# Changing a minibinder's side chains against DinB

The surface that this minibinder covers on bacterial damage-inducible protein DinB combines helices bearing histidines, basic groups and hydrophobic side chains, a loop with two neighbouring phenylalanines, and a short stretch of strand and loop. The 69-residue binder meets it with a loop and its second helix. All structures and outcomes here come from computation, and none has been checked by experiment.

Target sequence: MNSGGGGPAGRIPGTGLMVSTLADQYRRWFEYEKDSHAKVLECLLDLPHSTRTAAAYQKAIVLFAHIIEARRLWLFRFGARSDAPTEFFPKGLTPEELVPRLKAMETAWAGYLARLDETEIAREFEYRSLEGGYFRNQIQDILAQLFGHSWYHRGQIASLIRSLGYDPPATDFVFWTREPLRQT

Starting binder sequence: RRRVLRGMSPDDPLYRRARRILERQGEDFQDFAEEAEGASEEEQDALLNVALDLSNELLRDYIEEERAR

The two are predicted to dock like this:
Amino acid sequence: MNSGGGGPAGRIPGTGLMVSTLADQYRRWFEYEKDSHAKVLECLLDLPHSTRTAAAYQKAIVLFAHIIEARRLWLFRFGARSDAPTEFFPKGLTPEELVPRLKAMETAWAGYLARLDETEIAREFEYRSLEGGYFRNQIQDILAQLFGHSWYHRGQIASLIRSLGYDPPATDFVFWTREPLRQT
Amino acid sequence: RRRVLRGMSPDDPLYRRARRILERQGEDFQDFAEEAEGASEEEQDALLNVALDLSNELLRDYIEEERAR
């Protein structure tokens, strides 16, 4: 007997996507991240231009760019050599310059994730660190790290936005997934 | 080949401190304030800028080396 509506595939709340595998879960989390990054970047674009000279604002831009470049580094390691990052912490960018960088990174990652399957996600991946050490991780753990990395840095950016006197966007995962119910 | 920040001596105290931060914190600088304990705001900003530049140089060297393999 098959289990209830949560059998081999569950629905992704708020998106209509079915989730049945760990790869499907990471594709789902990627959709959440696109929404969250769009909200954070929109906030940075919408702050008064006078805030852009503040150290906290500039740090927020660098951290946002770093989220992008960390993902570009891992695609480069996986074999996407035509789009290698050149700066891990790009300084002096405007939020307008982040828009095409974010879109290019998201396009490349969507391509990678579309081809991801359960064999690949479980594979041991060998790589050199920036410092020259040699390491191995399962791809699923590298992907999990990237989502955790982005959550961590979005938290730092939210704190910086608050320190400037503004309200950061609400990007909690549960807010993206929840469905309102009718009041009884 | 040595990974040295362009235009800064490896013996510079600011470079050495930034290098230690990168080695302890990894690439993300998650606890930078703790690593910069006792520094003025101006010193913390200078240290942060050197650490960011060093990380960017490490990445450039890394990409060049990986492409040559």

Each mutant changes one binder residue and is compared with the current lead, the best design so far, which is initially the starting binder.

## The binder's loop and the face of helix 2

Q: What does Glu27Leu do in the binder's loop?

A: It is predicted to be neutral and is not kept. Glutamate rests against target Phe88 and Leu130, whereas leucine meets target Leu63 and hydrogen-bonds through its backbone to target Gln156. Binder Asp28 loses its hydrogen bonds to target His149 and His153, so gains and losses may cancel.

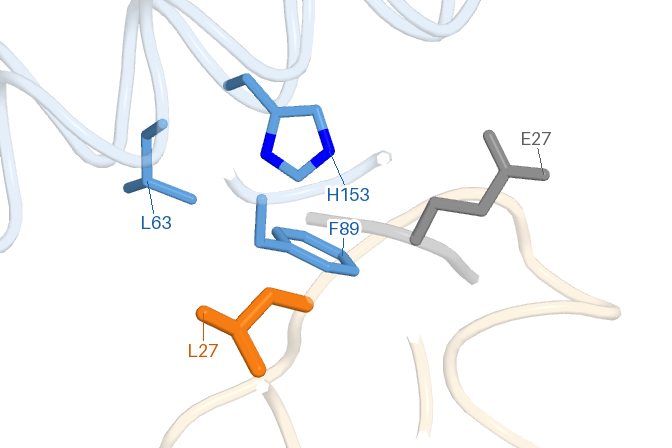
Glu27Leu, with the old binder laid onto the new pose, showing the old side chain in gray, the new in orange and target Leu63, Phe89 and His153 in blue. Only one of the repeated predictions is pictured each time, with dashes for its possible hydrogen bonds; the description keeps to bonds found in a majority of the models.

Q: How does Asn56Ile, in helix 2, fare?

A: It is predicted to be severely damaging and is dropped. Asparagine lies against target Glu87 and Phe89 and hydrogen-bonds to the backbone of target Phe88 and Phe89. The mutant cannot be placed reliably, plausibly because isoleucine's side chain cannot make those bonds.

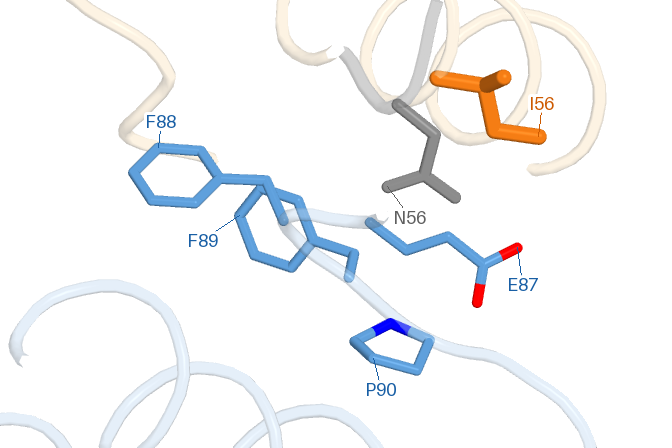
Asn56Ile, laid onto the earlier design's pose, beside target Glu87, Phe88, Phe89 and Pro90.

Q: What about Leu52Ser, one helical turn earlier?

A: The change is predicted to be tolerated, and the current lead stays. Leucine sits against target Phe89 and Lys91, which the shorter serine only grazes. Leucine's hydrophobic bulk therefore seems dispensable.

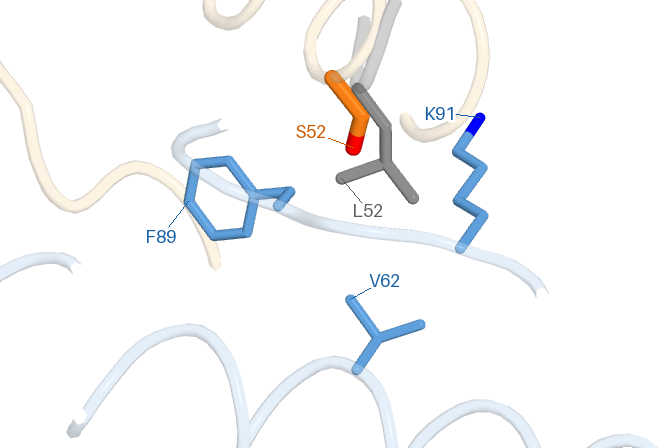
Leu52Ser beside target Val62, Phe89 and Lys91.

Q: What follows from Ile63Asp, farther along the helix?

A: This mutant underperforms by a wide margin in silico and is discarded. Isoleucine nestles against target Phe76, Ala84 and Pro85, while aspartate yields no dependable model of the complex. A likely reason is the cost of stripping water from a charge to set it on a nonpolar patch.

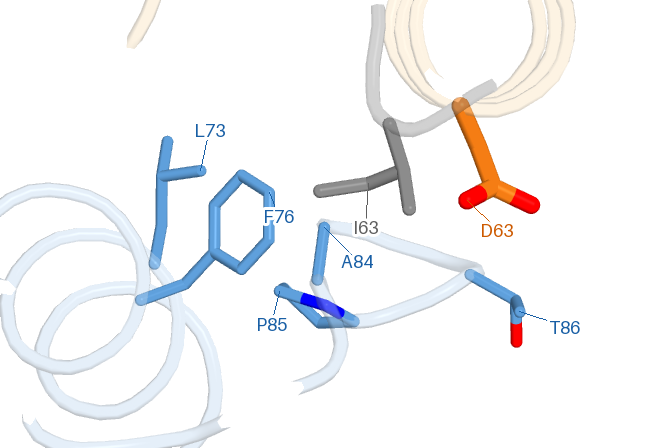
Ile63Asp with target Leu73, Phe76, Ala84, Pro85 and Thr86.

Q: How does the binder's loop respond to Asp28Asn?

A: The prediction is neutral, so aspartate stays. Its hydrogen bonds to target His66, His149 and His153 give way to one between asparagine and target Gln145. A similarly shaped polar group can apparently compensate with another partner.

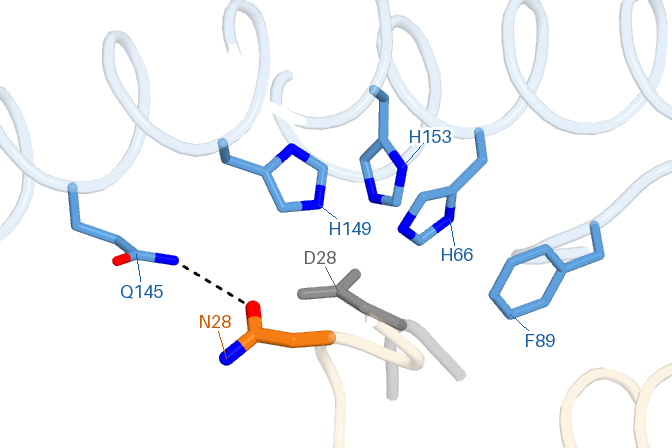
Asp28Asn among target His66, Gln145, His149 and His153.

## Binder loops and the middle of helix 2

Q: What is the effect of Ala39Leu, at a loop position?

A: The mutant outperforms the start in silico and becomes the current lead. Neither side chain has a lasting contact with the target, and binder Ile63 loses touch with target Pro85. The contacts do not explain the gain.

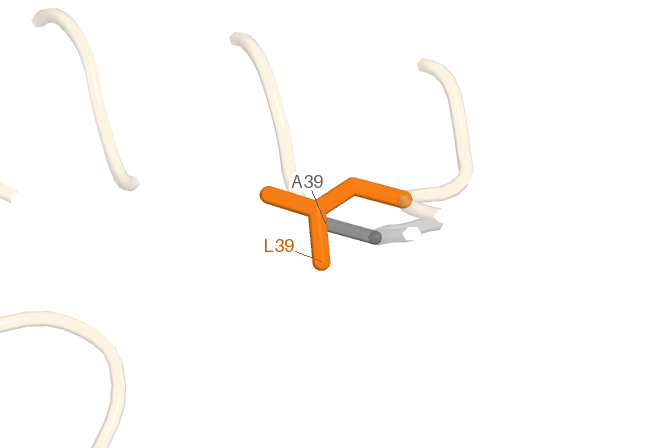
Ala39Leu, with no target residue close enough to draw.

Q: With Leu39 in place, what does the loop change Glu27Phe do?

A: It is predicted to be deleterious and is not kept. In this lead, glutamate forms a salt bridge with target Arg77, touches target Leu130 and hydrogen-bonds to its backbone. Phenylalanine instead meets target Phe89, and binder Asp28 loses its bond to target His66. Since leucine is tolerated here, the bulky ring is a likelier cause than the missing charge.

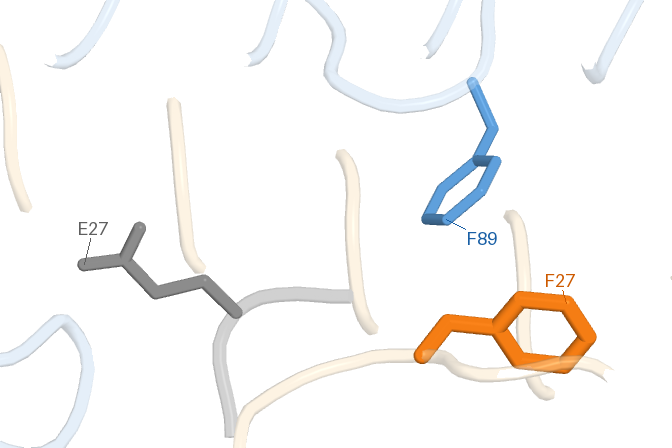
Glu27Phe near target Phe89, with the old binder laid onto the new pose.

Q: How does Leu52Gln, in helix 2, compare?

A: Predicted to be beneficial, it joins Leu39 in the current lead. Glutamine keeps leucine's contacts with target Phe89 and Lys91. The backbone of binder Asn49 gains a hydrogen bond to that lysine and binder Ile63 regains target Pro85, although binder Glu27 loses its salt bridge and binder Gln30 its packing against target Tyr152. A long, polar side chain may suit this partly aromatic, partly charged spot better than leucine or serine.

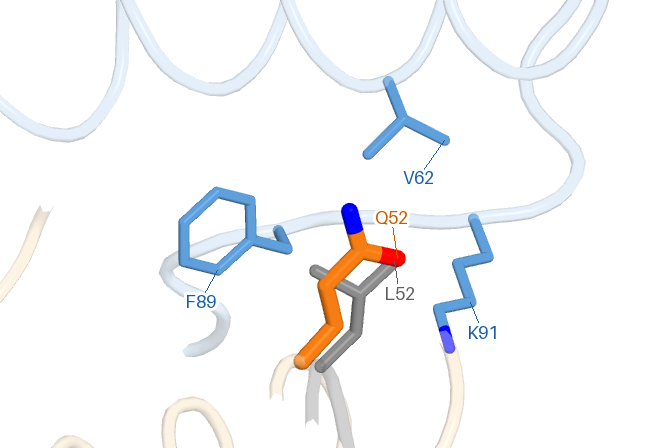
Leu52Gln beside target Val62, Phe89 and Lys91.

Q: What about Arg6Ala, in a loop near the binder's amino terminus?

A: It makes no clear difference in silico and is set aside. Neither residue engages the target steadily. Binder Glu27 and Gln30 regain contacts with target Arg77 and Tyr152, respectively, without evident benefit.

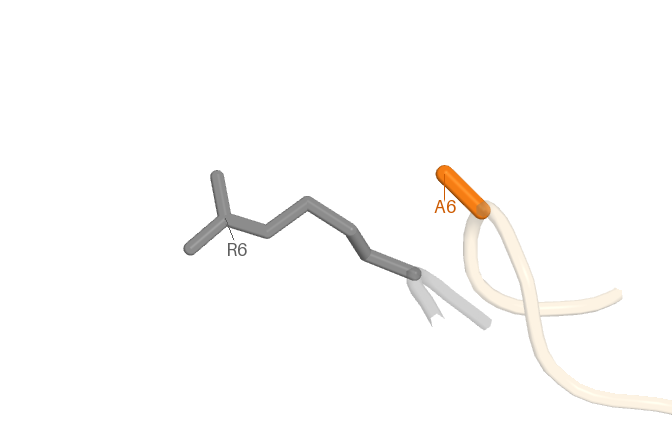
Arg6Ala, with no target residue within drawing range.

Q: What does Asp28Ile do in the loop?

A: This mutant underperforms the current lead in silico and is dropped. Aspartate hydrogen-bonds to target His66 and His149, whereas isoleucine merely leans on the latter. The salt bridge from binder Arg60 to target Glu87 also disappears. Given asparagine's result, the site seems to prefer a small polar group, charged or not.

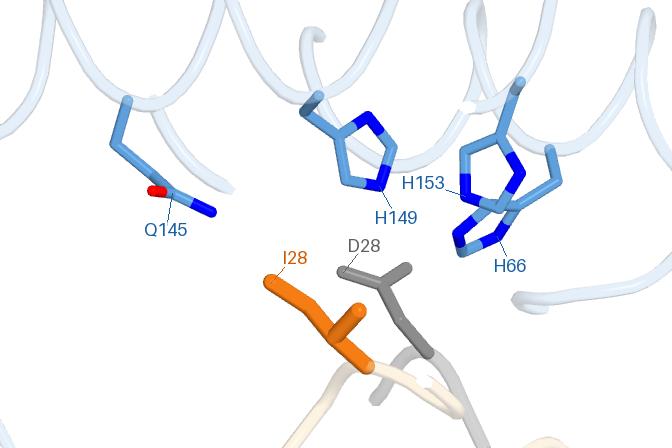
Asp28Ile among target His66, Gln145, His149 and His153.

## Around target Phe76 and Arg128 to Glu131

Q: How does Arg67Ile fare at the end of helix 2?

A: It is predicted to be tolerated but is not adopted. Isoleucine preserves arginine's contact with target Phe76 and gives up its hydrogen bond to the backbone of target Arg81, which appears to matter little.

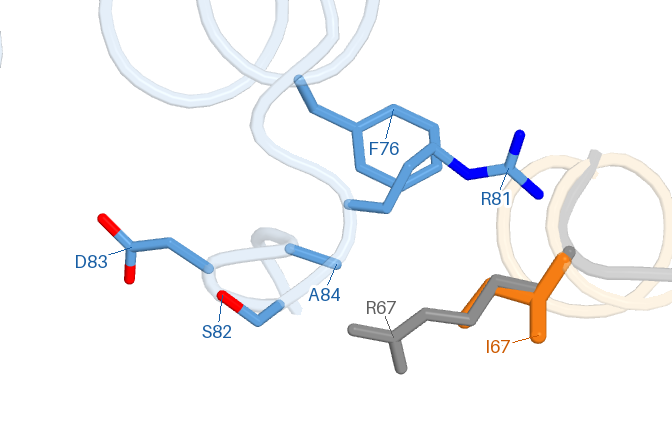
Arg67Ile near target Phe76, Arg81 and Ser82.

Q: What comes of Leu58Phe, in the same helix?

A: The mutant is level with the current lead in silico, so leucine remains. Leucine touches target Leu130 and Glu131, while phenylalanine keeps only the latter contact. New bonds from binder Glu27 to target Arg77, Leu130 and Glu131 may offset the loss.

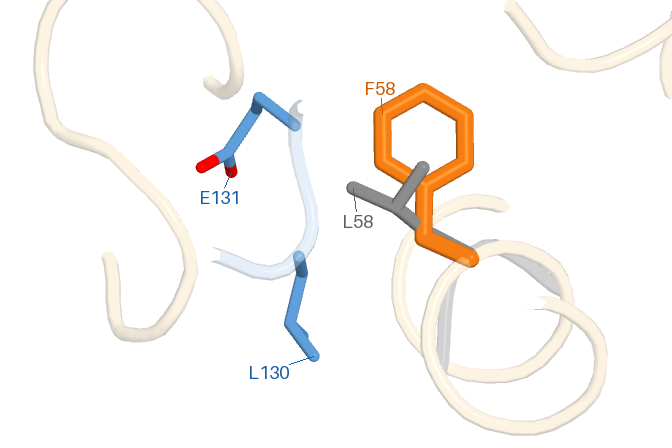
Leu58Phe beside target Leu130 and Glu131.

Q: What happens when Glu27Asp shortens a loop side chain?

A: The effect is predicted to be neutral, and glutamate stays. In this lead it rests on target Phe88 and Leu130. Aspartate pairs with target Arg77, touches target Ser129 and Leu130, and hydrogen-bonds to the latter's backbone. These added polar bonds may only repay the cost of displacing water.

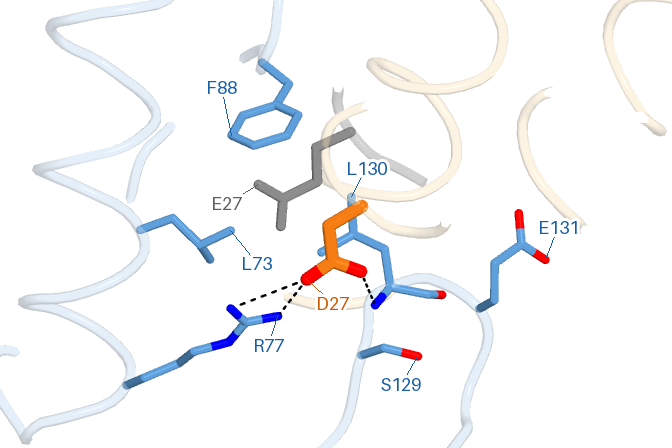
Glu27Asp with target Arg77, Phe88, Ser129 and Leu130.

Q: And the charge reversal Glu65Lys, in helix 2?

A: It is predicted to be tolerated, leaving the current lead unchanged. Glutamate's salt bridge to target Arg128 vanishes, as does that of binder Glu66, and lysine finds no stable partner. These pairs probably contribute little, as is common for surface salt bridges.

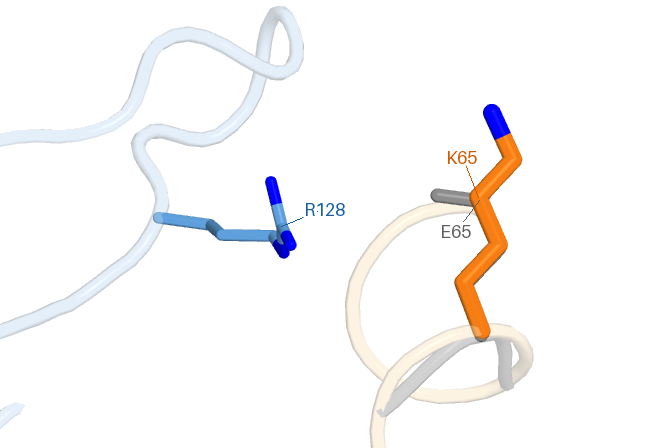
Glu65Lys near target Arg128.

## The loop and the flanks of helix 2

Q: What does Phe32Val do in the binder's loop?

A: It is predicted to be advantageous and is carried into the current lead. Neither residue makes sustained contact with the target, but binder Asp28 now settles against target Phe88 and His149, and binder Gln30 against target Tyr152. The smaller side chain may let the loop seat better, though similar contacts also arise in neutral mutants.

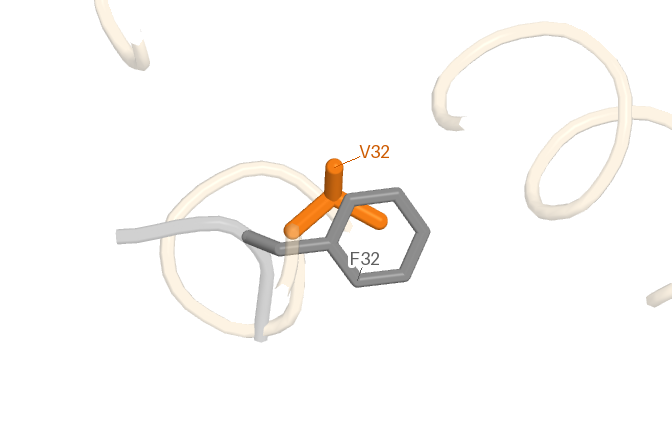
Phe32Val, with no target residue near enough to show.

Q: How does Leu48Glu, early in helix 2, compare?

A: The prediction is neutral, and the change is not kept. Leucine's packing against target Lys59 becomes a salt bridge, while binder Glu27 leaves target Phe88. Lysine offers both a hydrocarbon stem and a charged tip, so either partner may serve.

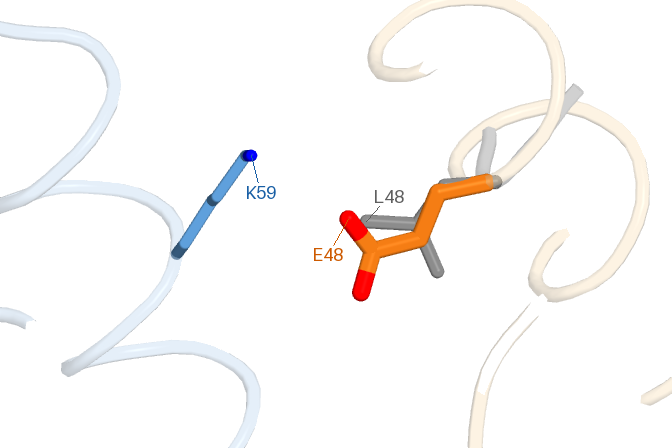
Leu48Glu beside target Lys59.

Q: What does trimming a helix side chain with Arg67Ala do?

A: The mutant roughly matches the current lead in silico, and arginine stays. Alanine loses the hydrogen bond to the backbone of target Arg81 and makes no steady contact instead. Together with Arg67Ile, this suggests a permissive position.

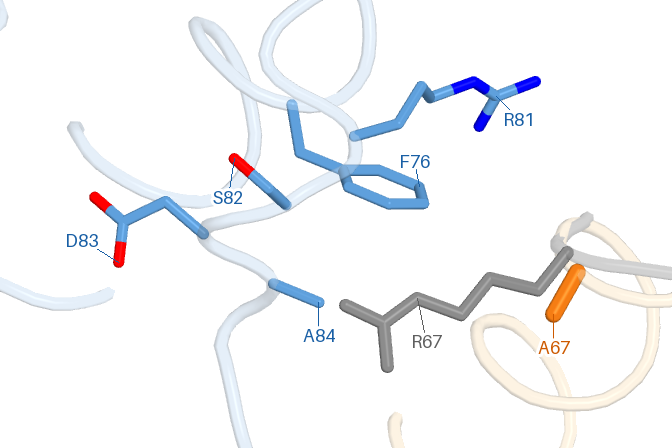
Arg67Ala near target Phe76, Arg81 and Ser82.

## The whole interface

The best design combines Phe32Val, Ala39Leu and Leu52Gln. It far outperforms the start in silico, and its interface is modelled with confidence.

Final binder sequence: RRRVLRGMSPDDPLYRRARRILERQGEDFQDVAEEAEGLSEEEQDALLNVAQDLSNELLRDYIEEERAR

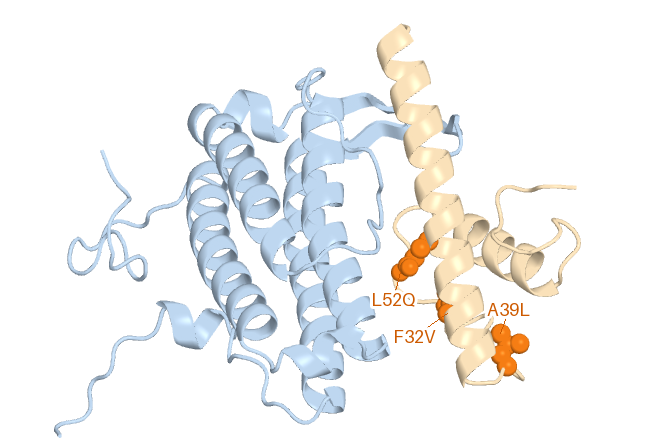
The final complex, with the target pale blue, the binder pale orange and side chains that differ from the start as orange spheres.

The predictions favor two anchors on binder helix 2: asparagine at 56, bonding to the backbone of target Phe88 and Phe89, and a hydrophobic side chain at 63 against target Phe76, Ala84 and Pro85. Each inference rests on a single replacement. Binder Leu59 and Tyr62 also lie against the target around its Leu73 and Leu130, but no mutant tests them.

Elsewhere on the binder, the predictions favor a small polar residue at 28, near the target's histidines, and glutamine at 52, along with valine at 32 and leucine at 39, which presumably act indirectly. Positions 6, 48, 58, 65 and 67 accept the changes tried, and added salt bridges bring no reliable gain. The predictions argue against phenylalanine at 27, isoleucine at 28 and, above all, removing the hydrogen-bonding amide at 56 or placing a negative charge at 63.